Q: The target is an N-acetyltransferase domain-containing protein: MSLHLIKPHARFKESYNNYICELADEERYPLTMDFEHADFDHFLSKLSLYENGSALALGHVACITYWLVEGDEIIGVSNLRPHLNAQILYCGGHIGLGVRPSKRRQNYGSKLLELTIQEAWKLGLEELHIHCYKSNLASAKVIQANNGQLHSEITQDQVIQRYILNKPI

The starting binder is an antibody Fv: VH: EVQLVQSGAEVKKPGSSVKVSCKASGGFFRYFSISWVRQAPGQGLEWMGAIYIRSGITNYAQKFQGRVTITADESTSTAYMELSSLRSEDTAVYYCARRRRFIKLLDYWGQGTLVTVSS VL: NFMLTQPHSVSESPGKTVTISCTRSSGDIGDSPVQWYQQRPGSAPTTVIYEDDERPSGVPDRFSGSIDSSSNSASLTISGLKTEDEADYYCQSHEFIKDVFIFGGGTKLTVL

Folding the sequences together gives this model.
């Protein structure tokens, strides 16, 4: 079965609930992983509203949610944020990622990042701000393979590298 | 369930130092960020600084820079806050609290430690 | 750093509604999430609102939070006031460049 990105879909309700169960009390990331999901149809509707920039909570930006899937299983989640506010421009960037705990350290994060960058190009973004922990060498390699240039480093919970990527010609 | 339990009350003389402990149970301490917040009698809450346990990176409020040192010991799941060159205005209840990384919330608080600085 | 300003005290009768303001001195109130804490005498603070308007599990729905961009402020609203709501309330936000937490001065709520 091939790995690919989808938009959120009710077919994966059981896998999503299992993913949340694996997280336990771990802080939810990206943002949309923190949404209430007991009413799954309502949850999916909220994700659709956020994609369209509708009914956003204050301080939130529109974001497109993608699920990395293989067969019937969700492997990871990305949020693509086409327009940034000052806080997210400084720390967060255009793409936030999470990998299901049982699927970590199997290079799925790198694949998720690569596929989400391609979706950003398809949407017509010309420039991406992508931030990763300095210790996350796999993400840095994907960014550099996509012509990412290191812009700066900041210190938060870890040292964070802030990259700028330009759409290939 | 995450719980934070702090060391007992202390009485200190001006010019000395105090070190308050904060022992965590539940959750995965390595992935915590611990903030320290103080409250002088009849006054509001004042953020002092934080540590990210996994990296050991600390961040201090400017007011306390140079006097506060925040550390952690993963083997005992314990964070520490040390405040030096104590003055009478440092008399306060000192809280530790778990800091959420993304939503910037202090979601679990210790019971507080009263530090009294008197001559 | 910016400051968060709250009224020193507010009072209202049981069953009524009270609103506690939290005004940011510089920059936009919407740049960072606003949290609200309740503190009873002798106790540590507890969260009543996070991320501007979200309630933790166990907090009654008569507690609500809001943001007003035009006045650069956040508000905590408590409807159907009960005597058990008598406490100190603090707003808190985050300055994201320096990665520091900022608390409001606190508001004493009296339920008469």
């Amino acid at each position: 079965m091939s790995l690919h990105l989808i938009k959120p879909h009710a077919r994966f309700k059981e896998s999503y609930n299992n993913y949340i169960c694996e997280l336990a009390d771990e802080e939810r990331y990206p943002l949309t992983m923190d949404f209430e999901h007991a009413d799954f149809d309502h949850f999916l509707s909220k994700l659709s509203l956020y994609e369209n920039g509708s009914a956003l909570a204050l301080g939130h930006v529109a974001c497109i949610t993608y699920w990395l899937v293989e067969g019937d299983e969700i492997i990871g989640v990305s949020n693509l944020r086409p327009h940034l506010n000052a806080q997210i421009l400084y720390c967060g960037g255009h793409i936030g990622l999470g990998v299901r705990p049982s699927k970590r350290r199997q290079n799925y994060g790198s694949k998720l990042l690569e596929l989400t960058i391609q979706e950003a190009w398809k949407l017509g973004l010309e420039e991406l701000h992508i931030h990763c922990y300095k210790s996350n060498l796999a993400s840095a390699k994907v960014i550099q393979a996509n012509n990412g240039q290191l812009h700066s480093e900041i210190t938060q919970d870890q040292v964070i590298q802030r990259y700028i990527l330009n759409k290939p010609i | 369930e995450v719980q934070l339990v702090q060391s007992g009350a202390e009485v200190k003389k001006p010019g000395s130092s105090v070190k308050v402990s904060c022992k965590a149970s539940g959750g995965f301490f390595r992935y915590f960020s611990i903030s320290w917040v103080r409250q002088a009698p009849g006054q509001g809450l004042e953020w002092m600084g934080a540590i990210y346990i996994r990296s050991g990176i600390t961040n201090y409020a400017q007011k306390f820079q140079g006097r506060v040192t925040i550390t952690a010991d993963e083997s005992t799941s314990t964070a520490y806050m040390e405040l030096s060159s104590l003055r009478s205005e440092d008399t306060a209840v000192y809280y530790c609290a778990r800091r959420r990384r993304f939503i910037k919330l202090l979601d679990y608080w210790g019971q507080g430690t009263l530090v009294t600085v008197s001559s | 750093n910016f400051m968060l300003t709250q009224p020193h005290s507010v009072s209202e009768s049981p069953g009524k509604t009270v609103t506690i303001s939290c005004t940011r001195s510089s920059g936009d109130i919407g740049d960072s999430p606003v949290q609200w804490y309740q503190q009873r005498p002798g106790s540590a603070p507890t969260t009543v609102i996070y991320e501007d308007d979200e309630r933790p599990s166990g907090v009654p729905d008569r507690f609500s939070g809001s943001i007003d961009s035009s006045s650069n402020s956040a508000s905590l609203t408590i409807s159907g006031l009960k005597t058990e709501d008598e406490a100190d309330y603090y707003c808190q936000s985050h300055e994201f460049i320096k990665d520091v937490f900022i608390f409001g001065g606190g508001t004493k709520l009296t339920v008469l």

Where is the site?

A: Numbering each chain sequentially, it includes the target's acidic D25, E27 and D34 along with L31, the loop at L58 to H60, helical A86, Q87 and Y90, and the stretch from T155 to V159. All structures and outcomes here are computed, and none has been tested by experiment.

Q: What does light-chain S32N, in CDR-L1, do to the starting design?

A: Predicted affinity falls, so serine stays. Asparagine is a larger polar residue, but neither version can be placed reliably on the target, leaving no contacts to explain the loss.

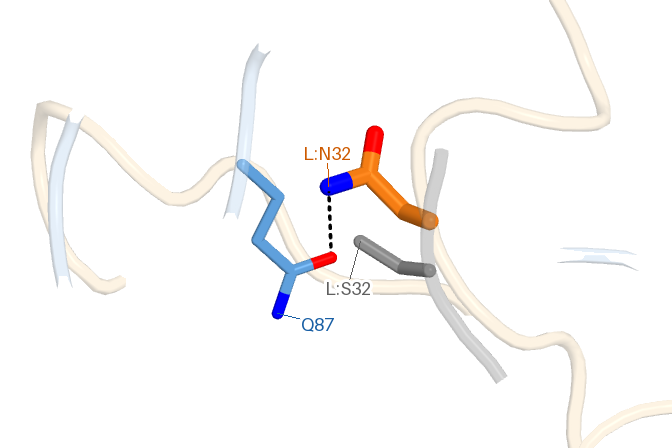
Light-chain S32N near target Q87, with the old side chain gray, the new one orange and target residues blue. Throughout, dashed lines are the polar contacts of just the one model drawn; a bond that most other predictions lack is treated as absent in the text.

Q: What about heavy-chain F102R/light-chain D99N, in CDR-H3 and CDR-L3?

A: The pair brings a large predicted gain and gives the best design so far. The binder now has a well-defined position. Heavy-chain R102 forms a salt bridge with target D34, rests against L31 and D34, and makes a backbone hydrogen bond to E27. Light-chain N99 lies against target Q156. Adding a positive charge and removing a negative one plausibly suits this acidic site, but the step cannot apportion the credit.

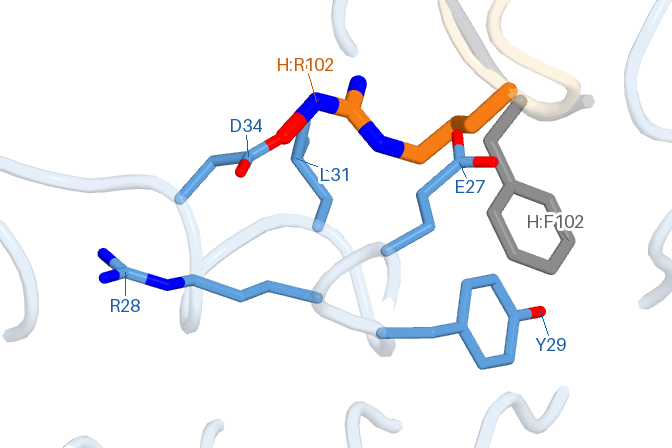
Heavy-chain F102R with target E27, R28, Y29, L31 and D34.

Q: How does heavy-chain R101K, in CDR-H3, fare?

A: Predicted affinity is about the same, and arginine stays. It only grazes target E27, Y133 and D157, whereas lysine makes a backbone hydrogen bond to E27, a hydrogen bond to Y133 and a salt bridge with D157. Heavy-chain R100 also gains contact with target E27. Losses elsewhere may offset this: heavy-chain R99 gives up its bridge to target D157, and light-chain F96 and N99 lose contacts with target Q156.

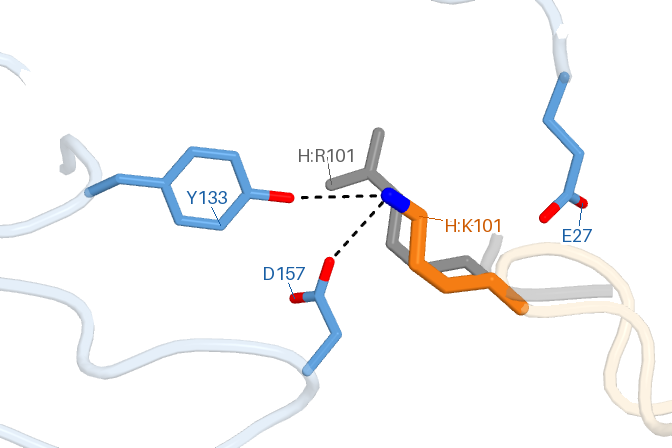
Heavy-chain R101K with target E27, Y133 and D157.

Q: And heavy-chain R102K/light-chain F96Q?

A: Predicted affinity is far lower, and neither replacement is kept. Beforehand, heavy-chain R102 bridges to target D34, while light-chain F96, in CDR-L3, sits against target A86, Q87 and Y90. Afterwards the binder's placement is uncertain. Lysine keeps the charge but lacks arginine's broad guanidinium group, and glutamine gives up an aromatic surface. Either or both could be responsible.

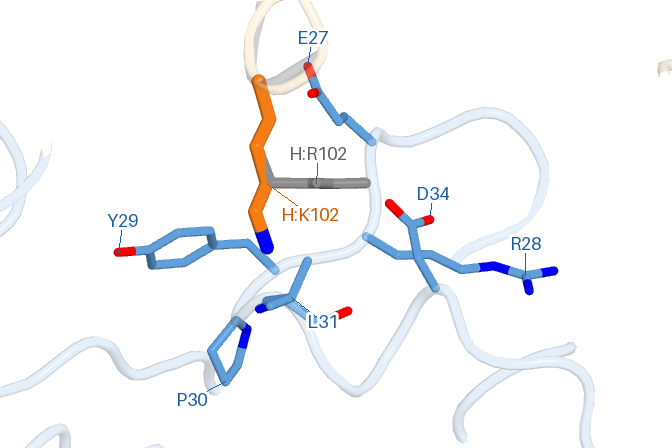
Heavy-chain R102K, overlaid on the earlier design's pose, with target E27 to L31 and D34.

Q: What happens with heavy-chain I57N, in CDR-H2?

A: It causes a large predicted loss and is dropped. Isoleucine nestles against target T155 and Q158, and with asparagine no dependable binding position emerges. Although those target residues are polar, their carbon atoms offer a surface that a branched hydrophobic side chain probably covers better than an amide does.

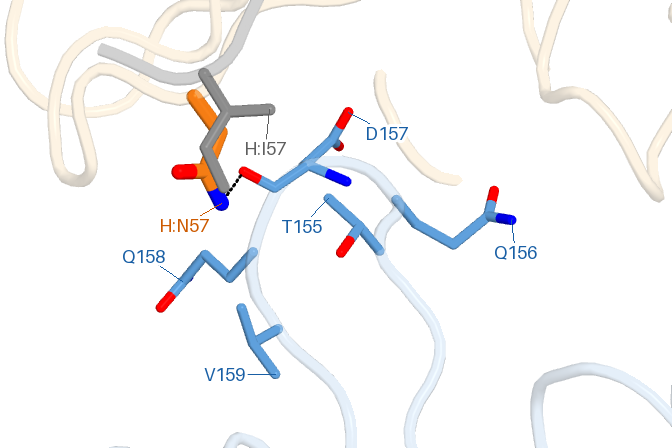
Heavy-chain I57N with target T155 to V159.

Q: What does heavy-chain R102E do?

A: Predicted affinity falls steeply, so arginine remains. Glutamate keeps the backbone hydrogen bond to target E27 and meets Y29, but loses the L31 and D34 contacts, including the salt bridge. The reversed charge is likely repelled by this acidic patch. New contacts from heavy-chain E1 and V2 to target D25 do not make up for it.

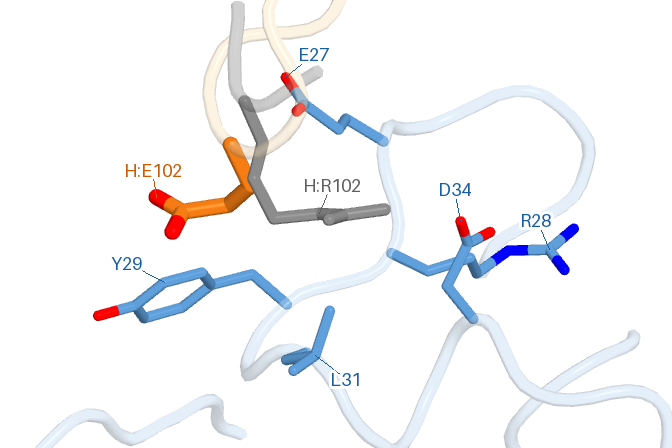
Heavy-chain R102E with target E27, R28, Y29, L31 and D34.

Q: How about heavy-chain R99Q, in CDR-H3?

A: Predicted affinity holds roughly steady, and the replacement is not carried forward. Glutamine loses arginine's salt bridge with target D157 and finds no lasting contact, while light-chain F96 loses its backbone hydrogen bond to target Q156. However, heavy-chain R101 takes over the bridge, which may explain why so little changes.

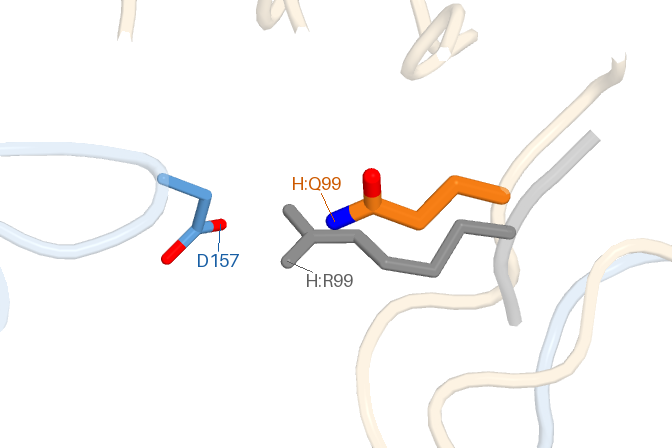
Heavy-chain R99Q with target D157.

Q: What comes of heavy-chain F28T, in CDR-H1?

A: Predicted affinity rises, making this the best design so far. Phenylalanine has no consistent contact with the target, whereas threonine hydrogen-bonds to target D25 through both backbone and side chain. A small hydroxyl-bearing residue seems a better partner for that carboxylate than a nonpolar ring. Heavy-chain R100 also settles against target E27.

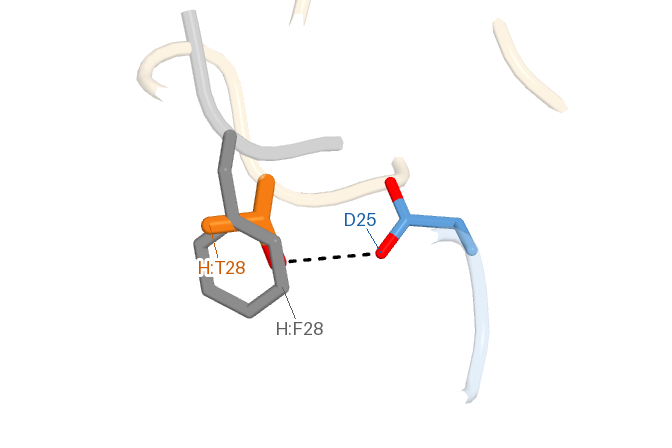
Heavy-chain F28T with target D25.

Q: What does light-chain S32N do in this background?

A: Predicted affinity is again lower, and serine is retained. Serine only brushes target Q87, while asparagine hydrogen-bonds to it, so the contacts do not explain the loss. An added hydrogen bond need not improve an interface, since polar groups must give up water to form one.

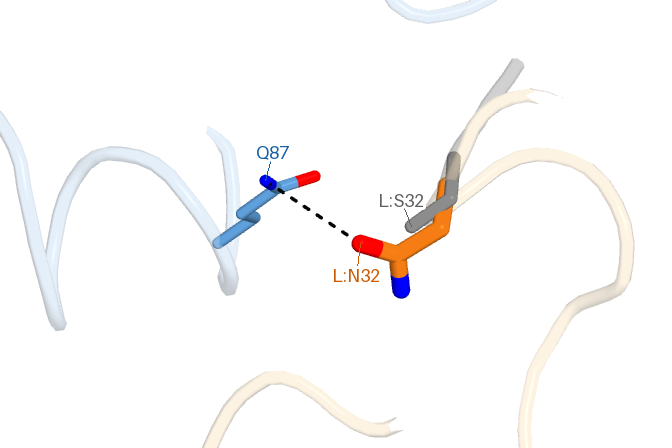
Light-chain S32N with target Q87.

Q: And light-chain E51Y, in CDR-L2?

A: That step is a predicted loss, so glutamate stays. It scarcely reaches target H60, whereas tyrosine lies against H60 and hydrogen-bonds to it. Heavy-chain R102 also picks up contact with target Y29. The bulkier ring may carry some cost, but these contacts do not reveal it.

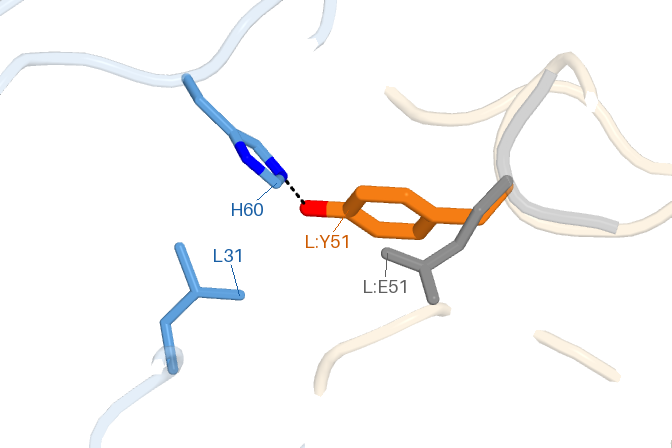
Light-chain E51Y with target L31 and H60.

Q: How does heavy-chain R101K fare with heavy-chain T28 in place?

A: This time predicted affinity is higher, and lysine joins the best design so far. Here arginine already touches target D157, forms a salt bridge with it and makes a backbone hydrogen bond to E27. Lysine preserves all of that and adds packing against E27, so its slimmer tip may fit better between the acidic residues. The same replacement was neutral earlier, showing that its value depends on the surrounding design.

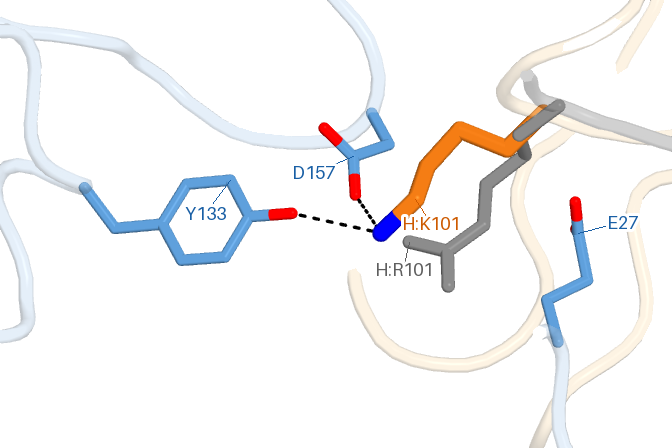
Heavy-chain R101K with target E27, Y133 and D157.

Q: What about heavy-chain Y52L, in CDR-H2?

A: Predicted affinity falls sharply, and tyrosine is kept. Tyrosine lies against target Q156 and D157, while leucine merely skims D157 and Q158. Heavy-chain S55 loses its hydrogen bond to the target D157 backbone, and heavy-chain I57 trades target T155 for D157. Heavy-chain R99 and R102 gain contacts with target D157 and D34 respectively, without rescuing the design. The ring probably helps seat CDR-H2 as a whole.

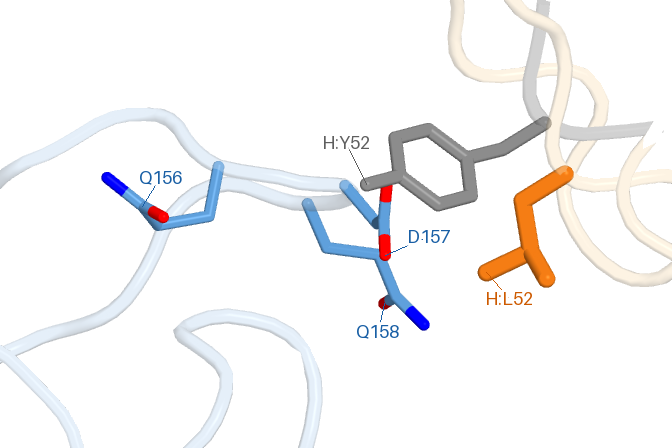
Heavy-chain Y52L with target Q156, D157 and Q158.

Q: What is the effect of heavy-chain R102N?

A: There is a predicted loss, so arginine stays. Asparagine hydrogen-bonds to target E27 and the R28 backbone, but gives up the L31 contact and the D34 salt bridge. Heavy-chain R100 also loses its packing against target E27, though light-chain S32 gains a hydrogen bond to target Q87. A short neutral amide apparently cannot stand in for arginine's reach and charge, although it costs less than glutamate did.

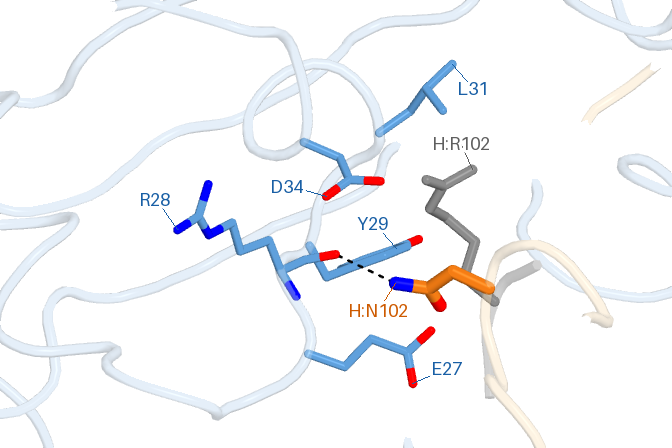
Heavy-chain R102N with target E27, R28, Y29, L31 and D34.

Q: And heavy-chain R99I?

A: Predicted affinity rises, and this becomes the best design so far. By now the arginine has no stable target contact, and isoleucine only just reaches target E27, so the benefit looks indirect. Heavy-chain S55 gains packing against target Q158, heavy-chain R102 against target D34, and light-chain F96 makes a backbone hydrogen bond to target Q156. Heavy-chain Y52 loses its contact with that glutamine. Since R99Q was neutral in an earlier background, isoleucine's branched shape may matter more than the removal of charge, perhaps by supporting CDR-H3.

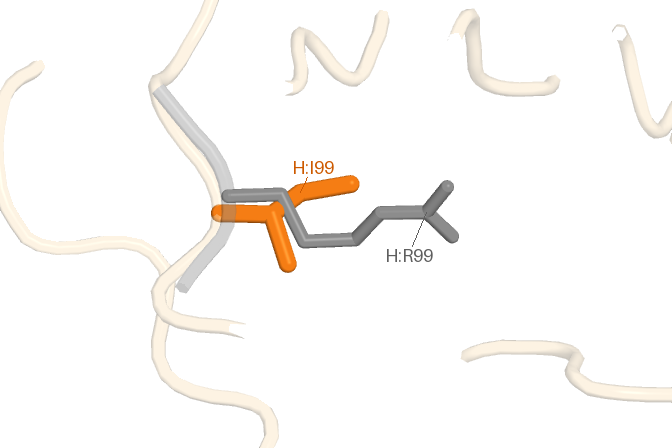
Close-up of heavy-chain R99I.

Q: Which design ranks highest overall?

A: The one carrying heavy-chain F28T/R99I/R101K/F102R and light-chain D99N. Its predicted affinity is far higher than the starting design's, and its interface is modelled with confidence.

Its sequence is: VH: EVQLVQSGAEVKKPGSSVKVSCKASGGTFRYFSISWVRQAPGQGLEWMGAIYIRSGITNYAQKFQGRVTITADESTSTAYMELSSLRSEDTAVYYCARIRKRIKLLDYWGQGTLVTVSS VL: NFMLTQPHSVSESPGKTVTISCTRSSGDIGDSPVQWYQQRPGSAPTTVIYEDDERPSGVPDRFSGSIDSSSNSASLTISGLKTEDEADYYCQSHEFIKNVFIFGGGTKLTVL

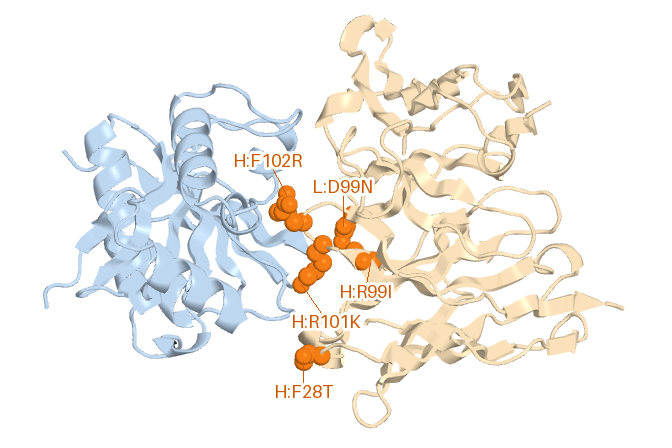
The whole final complex, with the target pale blue, the binder pale orange and side chains that differ from the start as orange spheres.

Q: So what does this target want from a binder?

A: The predictions favor positive CDR-H3 side chains placed to meet its acidic residues: heavy-chain R100 with target E27, heavy-chain K101 with target D157, and heavy-chain R102 with target D34 and neighboring L31. Charge is not needed throughout the loop, as heavy-chain position 99 does better with isoleucine. A small hydrogen-bonding residue, heavy-chain T28, suits target D25.

They also favor aromatic and branched hydrophobic packing, with heavy-chain Y52 and I57 against the target's T155 to Q158 stretch. In the final model, light-chain F96 covers target A86, Q87 and Y90, while light-chain I97, N99 and framework I67 meet target Y90, Q156 and L58 respectively, though no step isolates their contributions.

The predictions argue against an acidic or short neutral residue at heavy-chain 102, leucine at heavy-chain 52 and asparagine at heavy-chain 57. They likewise disfavor asparagine at light-chain 32 and tyrosine at light-chain 51, even though each can add a hydrogen bond.